# Editing a nanobody against a Sorangium STAS/SEC14 domain-containing protein

The target is a STAS/SEC14 domain-containing protein from Sorangium.

Target sequence: MLELLRNAHHTVTIDPVSQIARVTRSALPSESVAQFEELWMEVSRALDRVDRHRLCLLIDLRAAVGRNDPQFEAAMQRIRPPVMGRFRRVAILVRTTAGALQIQRHFREDGIDRMIGSDEARLLDYLREAPARVR

Starting nanobody, numbered sequentially along the chain: QVQLQESGGGLVQAGGSLRLSCAASAAGITPNWLGWYRQAPGKERAAAAAASSEGTTRAADSVKGRFTISRDNAKNTVYLQMNSLKPEDTAVYYCAAWVLTDYLKTYWGQGTQVTVSS

Predicted complex (target, then binder):
Amino acid sequence: MLELLRNAHHTVTIDPVSQIARVTRSALPSESVAQFEELWMEVSRALDRVDRHRLCLLIDLRAAVGRNDPQFEAAMQRIRPPVMGRFRRVAILVRTTAGALQIQRHFREDGIDRMIGSDEARLLDYLREAPARVR
Amino acid sequence: QVQLQESGGGLVQAGGSLRLSCAASAAGITPNWLGWYRQAPGKERAAAAAASSEGTTRAADSVKGRFTISRDNAKNTVYLQMNSLKPEDTAVYYCAAWVLTDYLKTYWGQGTQVTVSS
């Protein structure tokens, strides 16, 4: 794996064989909404060091501590485009089916369908199945 | 900048072996990853195998057990040993290099033809 970022909250790596970028969130909670946003924008800057159009993205949230309060939900909506944009496909890996359903509700609010789930192998298969290319 | 020179392609009978070489020339730069992609007629370019500067290797499931990648950092060269070749391995094989400085840049070679006859 090629490492783009490693700090207490996030690890960002690339697999050159599968061409999948992976963001892994640790269990360490954010201390504030401002820190939450800056930490995710640091991930976005790390991902900007690569040509996103040639890669798929897997965001691994299995260790993350969930937050449901409106300030964190609003912050998640603000960071989502800069973090997830321009990739060929995006998958979000969560620990539980309930967590997957809650995150998927936010995606429908944005009108973007992406795969989320708790089965890593299924999500990796989704990312590896490229759609037909337009020439 | 990084320039890649592939060699070792050619025609081989099914069940045979072939060894590809790729030398990367880049003053003062050791690519983070060197590897091989292949493109069969009418198909998209797909990864075959890659090796990191730190000794980690990766291979696609379709070639595991038959293809072995090795890397000589002193020569900035990666080798692909292809054994038990099948007609479906017929493709143009491209060397690729990943170099991370401020930005990740990917460099490609010109490609070398591998043809496996039945």

All structures and binding changes described here are computational predictions, not experimental observations.

## The CDR3 and CDR1 loops

The first mutant carries Thr106→Ile in the binder's CDR3, and its predicted interaction with the target is strengthened. Neither side chain makes steady contact with the target, so local contacts do not explain the gain, although a salt bridge appears elsewhere, between binder Glu44 and target Arg88. This mutant becomes the working design.

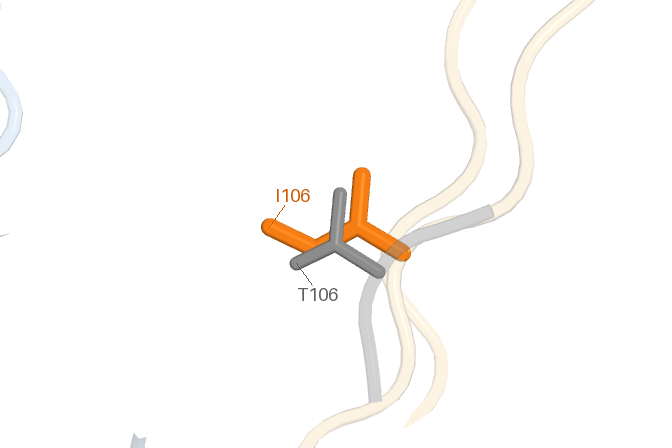
Thr106→Ile, with the old side chain gray and the new one orange; target residues, blue in close-ups, are too distant to appear here. Only one of the repeated predictions is pictured each time, with dashes for its possible hydrogen bonds; the text counts only contacts that most of the models share.

The binder with Asn32→Met in CDR1 is expected to bind far less avidly than the working design. Both side chains rest against target Leu2, and the Glu44 salt bridge is lost. Methionine might seem a natural partner for leucine, and these contacts do not readily account for so large a drop. Asn32 stays.

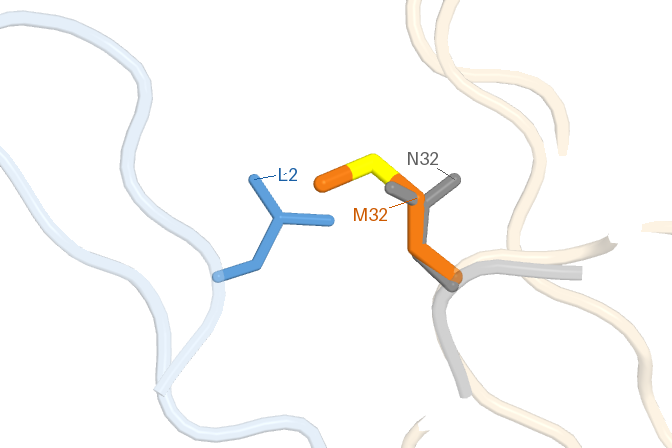
Asn32→Met beside target Leu2.

Versus the working design, the CDR3 mutant with Asp102→Asn and Tyr103→Arg is predicted to be the stronger binder. Position 102 keeps its backbone hydrogen bond to target Arg49. Where Tyr103 lay against that arginine, Arg103 hydrogen-bonds to the backbone of target Asp48 and forms a salt bridge with target Asp51. Binder Glu44 also gains a hydrogen bond to the backbone of target Ala132. A more positive loop plausibly suits the two aspartates, but neither edit can be credited alone. Both are carried forward.

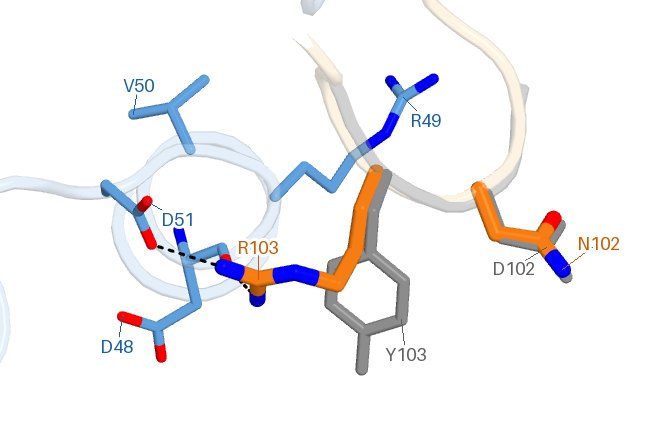
Asp102→Asn and Tyr103→Arg with target Asp48, Arg49, Val50 and Asp51.

Following Arg103→Gly, the modelled complex is much less stable. The links to target Asp48 and Asp51 vanish, leaving only a glancing contact with Arg49. Glycine has no side chain to reach the aspartates and may also loosen the loop, so Arg103 is retained.

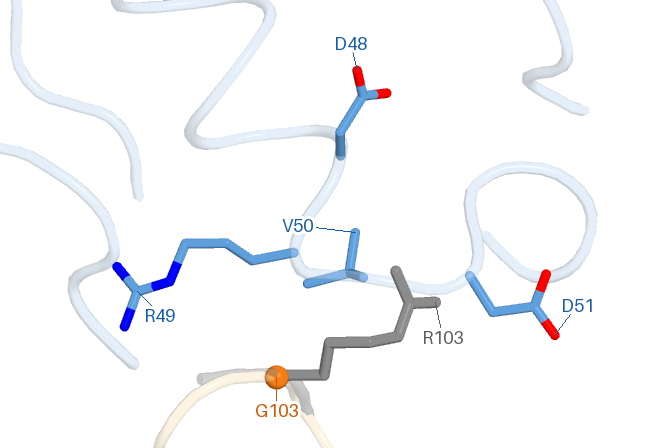
Arg103→Gly with target Asp48, Arg49, Val50 and Asp51.

In the CDR1 mutant Trp33→Val, the computed interaction with the target is strengthened. Tryptophan spans target Met1, Leu2 and Pro16, whereas valine touches only Pro16. Binder Trp98 gains contact with target Leu2 and gives up Gln19, and binder Glu44 loses its bond to target Ala132. The smaller side chain may let Trp98 settle against the hydrophobic surface. Val33 joins the working design.

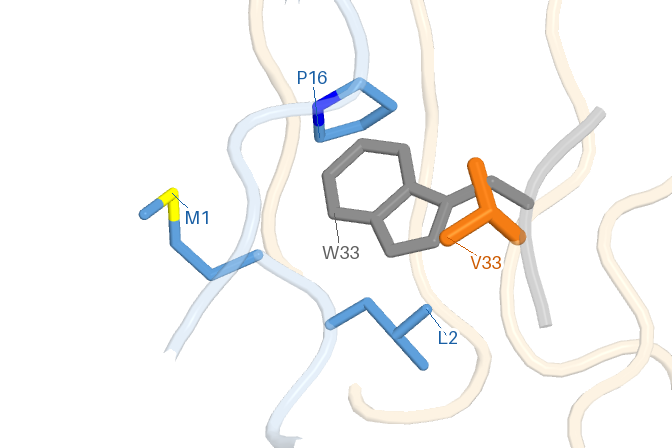
Trp33→Val with target Met1, Leu2 and Pro16.

## CDR2 and the surface around target Val17

The binder with Ser52→Asn and Arg58→Leu is expected to bind about as avidly as the working design. Ser52 only grazes target Met1, while Asn52 hydrogen-bonds to its backbone. Leu58 keeps arginine's contact with target Val17 and adds Met1 and Pro16, but forfeits the salt bridge to Asp15. Binder Arg103 also slips off target Arg49. Gains and losses may cancel, and neither edit is kept.

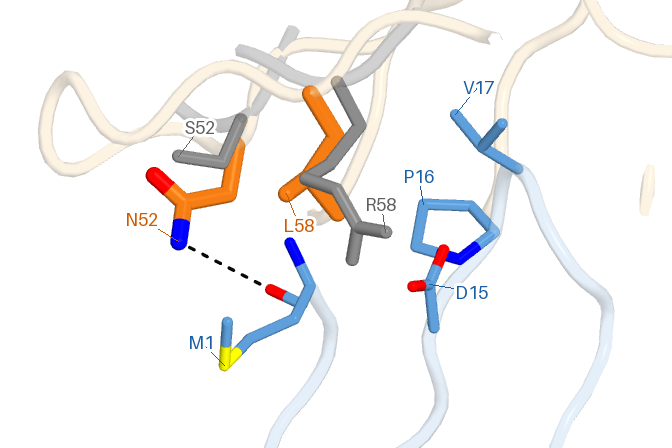
Ser52→Asn and Arg58→Leu with target Met1, Asp15, Pro16 and Val17.

Compared with the working design, the Ala59→Ser mutant is predicted to be about as good a binder. Either residue merely brushes target Val17, so the added hydroxyl seems to have little to do. Binder Arg103 again loses contact with target Arg49, at no evident cost. Ala59 remains.

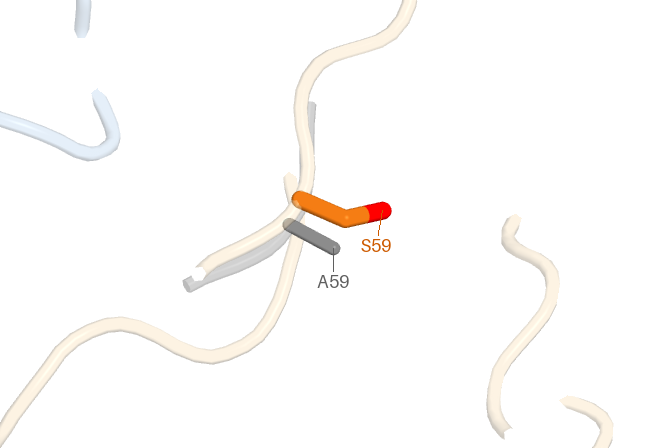
Ala59→Ser, with no target residue near enough to be drawn.

## The contacts around target Arg49 and Asp15

Following Leu100→Pro in CDR3, the predicted complex is far less stable. Leucine nestles against target Leu2, Leu4 and Arg49, but the mutant cannot be placed reliably, so its contacts are unknown. Proline shortens the hydrophobic reach and restricts the backbone, either of which could disrupt the loop's fit. The edit is discarded.

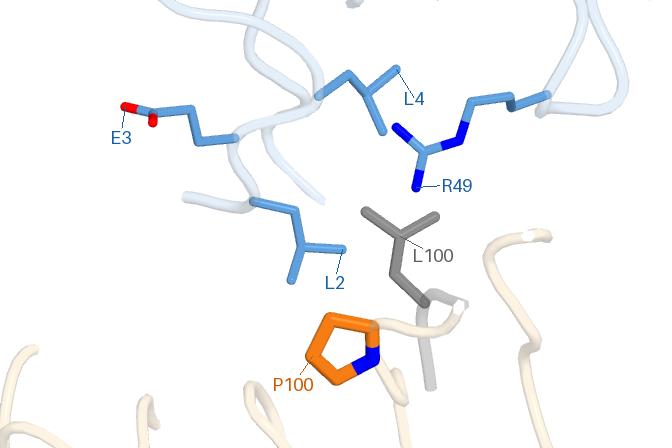
Leu100→Pro with target Leu2, Glu3, Leu4 and Arg49.

In the Leu100→Tyr mutant, the modelled interaction is weakened. Tyrosine meets the same target residues as leucine, yet binder Thr101 and Asn102 lose their backbone hydrogen bonds to target Arg49, and binder Trp98 leaves target Leu2. The bulkier ring probably holds its own contacts by displacing its neighbours. Leu100 stays.

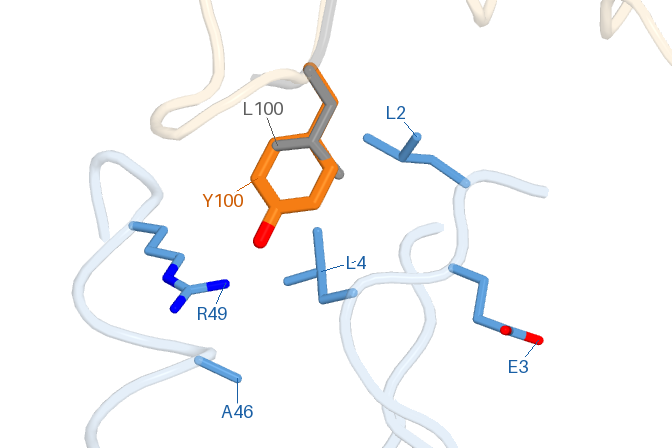
Leu100→Tyr with target Leu2, Glu3, Leu4, Ala46 and Arg49.

The binder with Arg58→Lys should, by prediction, bind about as avidly as the working design. Lysine preserves the salt bridge with target Asp15 and the contact with Val17. It also touches target Met1, as binder Thr56 now does, while binder Trp98 loses target Leu2. Either positive side chain appears to serve, and Arg58 is left in place.

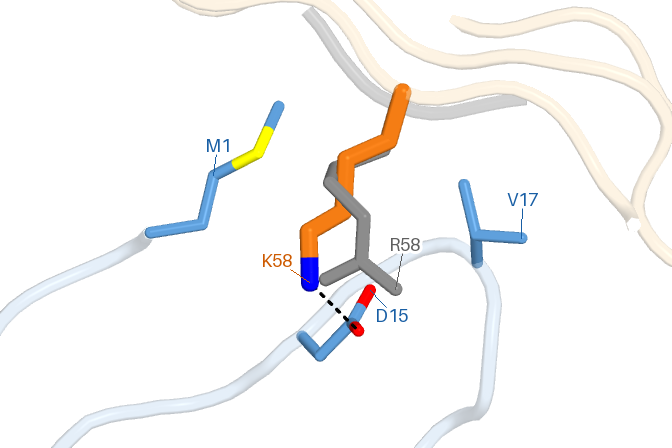
Arg58→Lys with target Met1, Asp15 and Val17.

Versus the working design, the mutant combining Leu100→Ala and Arg103→Glu is predicted to be much the weaker binder. Leu100 had met target Leu2, Leu4 and Arg49, and Arg103 had engaged target Asp48 and Arg49, but neither replacement can be positioned with confidence. Lost hydrophobic bulk and a negative charge near the target's aspartates could each contribute. Neither edit is adopted.

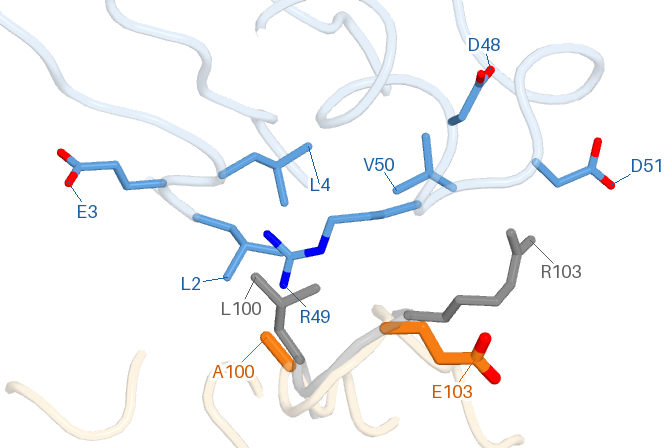
Leu100→Ala and Arg103→Glu with target Leu2 to Leu4 and Asp48 to Asp51.

Following Thr101→Ile, the computed complex is about equally stable. Position 101 bonds to target Arg49 through its backbone, which probably explains why it accepts a different side chain. Elsewhere, binder Thr56 gains a hydrogen bond to the backbone of target Met1, and binder Trp98 loses target Leu2. The working design keeps Thr101.

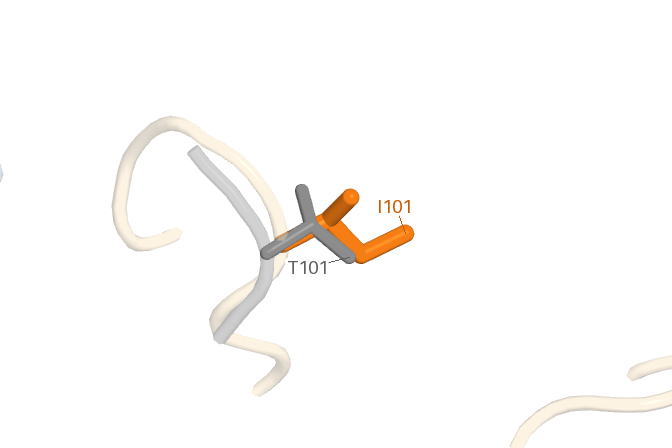
Thr101→Ile, with no target residue close enough to be shown.

## CDR2, CDR1 and the target's N-terminal region

In the Arg58→Tyr mutant, the predicted interaction is greatly weakened. Tyrosine hydrogen-bonds to the backbone of target Met1 and lies against Met1 and Val17, but the Asp15 salt bridge is gone. Binder Ala50 and Leu100 lose target Pro16 and Leu2 respectively, while binder Trp98 regains target Gln19. Because the mutant containing Leu58 tolerates losing the salt bridge, charge alone is an incomplete explanation, and the rigid ring may also shift the binder. The edit is dropped.

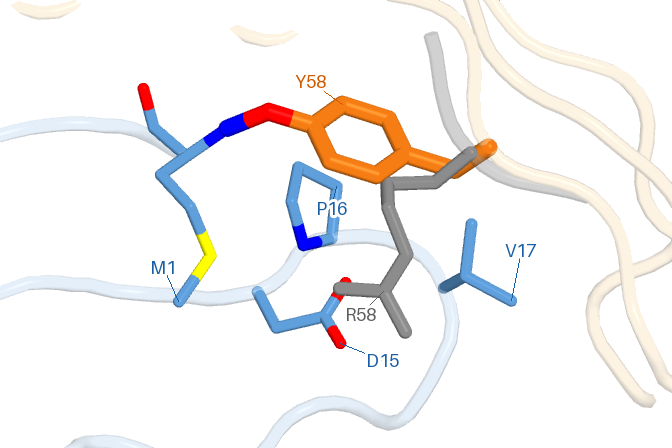
Arg58→Tyr with target Met1, Asp15, Pro16 and Val17.

The binder with Ala50→Gly and Arg58→Lys is expected to bind far less avidly than the working design. Lysine still pairs with target Asp15, but glycine gives up alanine's contact with target Pro16 and scarcely reaches Val17. Binder Trp98 loses target Ile14 and binder Leu100 loses target Leu2 and Arg49, although binder Val33 picks up Leu2. Since Arg58→Lys alone is neutral, the missing methyl at position 50 is the likely cause, by itself or together with lysine. Neither edit is kept.

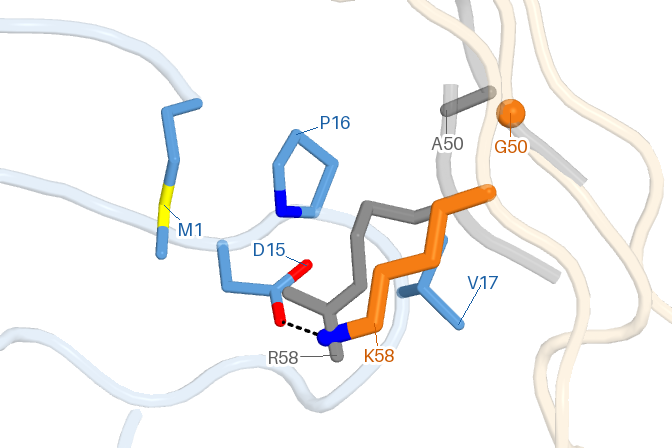
Ala50→Gly and Arg58→Lys with target Met1, Asp15, Pro16 and Val17.

Against the working design, which now includes Val33, Asn102 and Arg103, a repeat of Asn32→Met is predicted to give a far weaker binder. Position 32 still touches target Leu2, but Leu2 exchanges its contact with binder Leu100 for one with Val33, and binder Arg103 parts from target Arg49. The longer side chain may disturb the fit around Leu2, though the two Met32 mutants share no lost contact that confirms this. Asn32 stays.

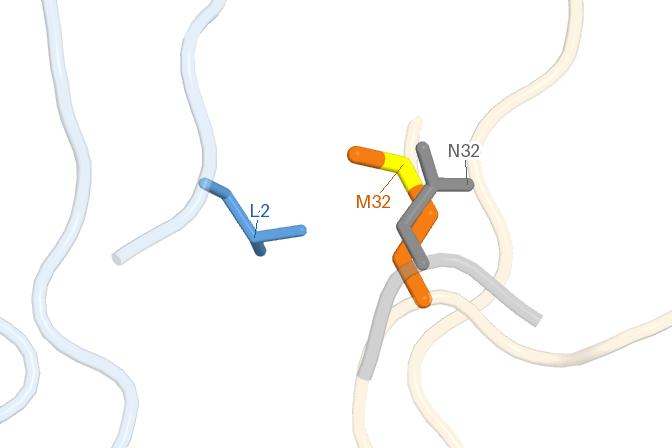
Asn32→Met next to target Leu2.

## The interface as a whole

The best design carries Trp33→Val, Asp102→Asn, Tyr103→Arg and Thr106→Ile. It is predicted to bind far more strongly than the starting nanobody, and its interface is modelled with moderate confidence.

Final sequence: QVQLQESGGGLVQAGGSLRLSCAASAAGITPNVLGWYRQAPGKERAAAAAASSEGTTRAADSVKGRFTISRDNAKNTVYLQMNSLKPEDTAVYYCAAWVLTNRLKIYWGQGTQVTVSS

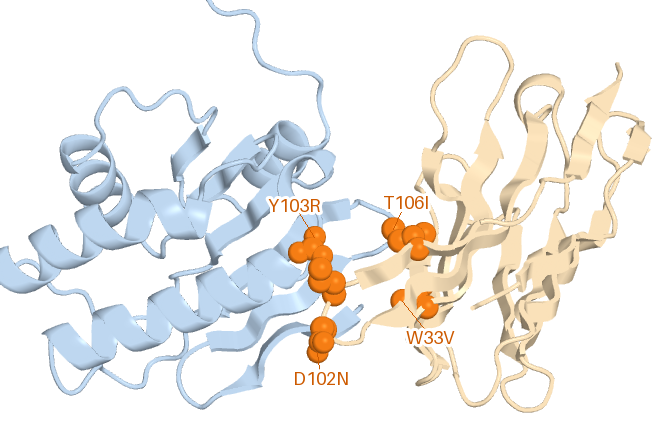
The final complex, with the target pale blue, the binder pale orange and the side chains that differ from the start as orange spheres.

The predictions favor closely fitted hydrophobic side chains over target Leu2, Leu4, Ile14, Pro16 and Val17. The binder supplies compact Val33, Ala47 and Ala50 alongside Trp98 and Leu100, with Asn32 beside target Leu2 and Tyr37 hydrogen-bonding to the backbone of target Pro16. Binder positions 101, 102 and 104 hold target Arg49 through their backbones, and Leu104 also covers target Leu2 and Val50.

They also favor positive charge near the target's aspartates: arginine or lysine at binder position 58 for target Asp15, and arginine at 103, accompanied by Asn102. In the final model Arg103 bonds to the backbone of target Asp48, although its earlier salt bridge with Asp51 does not persist. Isoleucine is preferred to threonine at binder position 106, for reasons that remain unclear.

The binder residues to avoid, on these predictions, are methionine at 32, tyrosine at 58 or 100, proline at 100, glycine at 103 and probably at 50, and Ala100 combined with Glu103.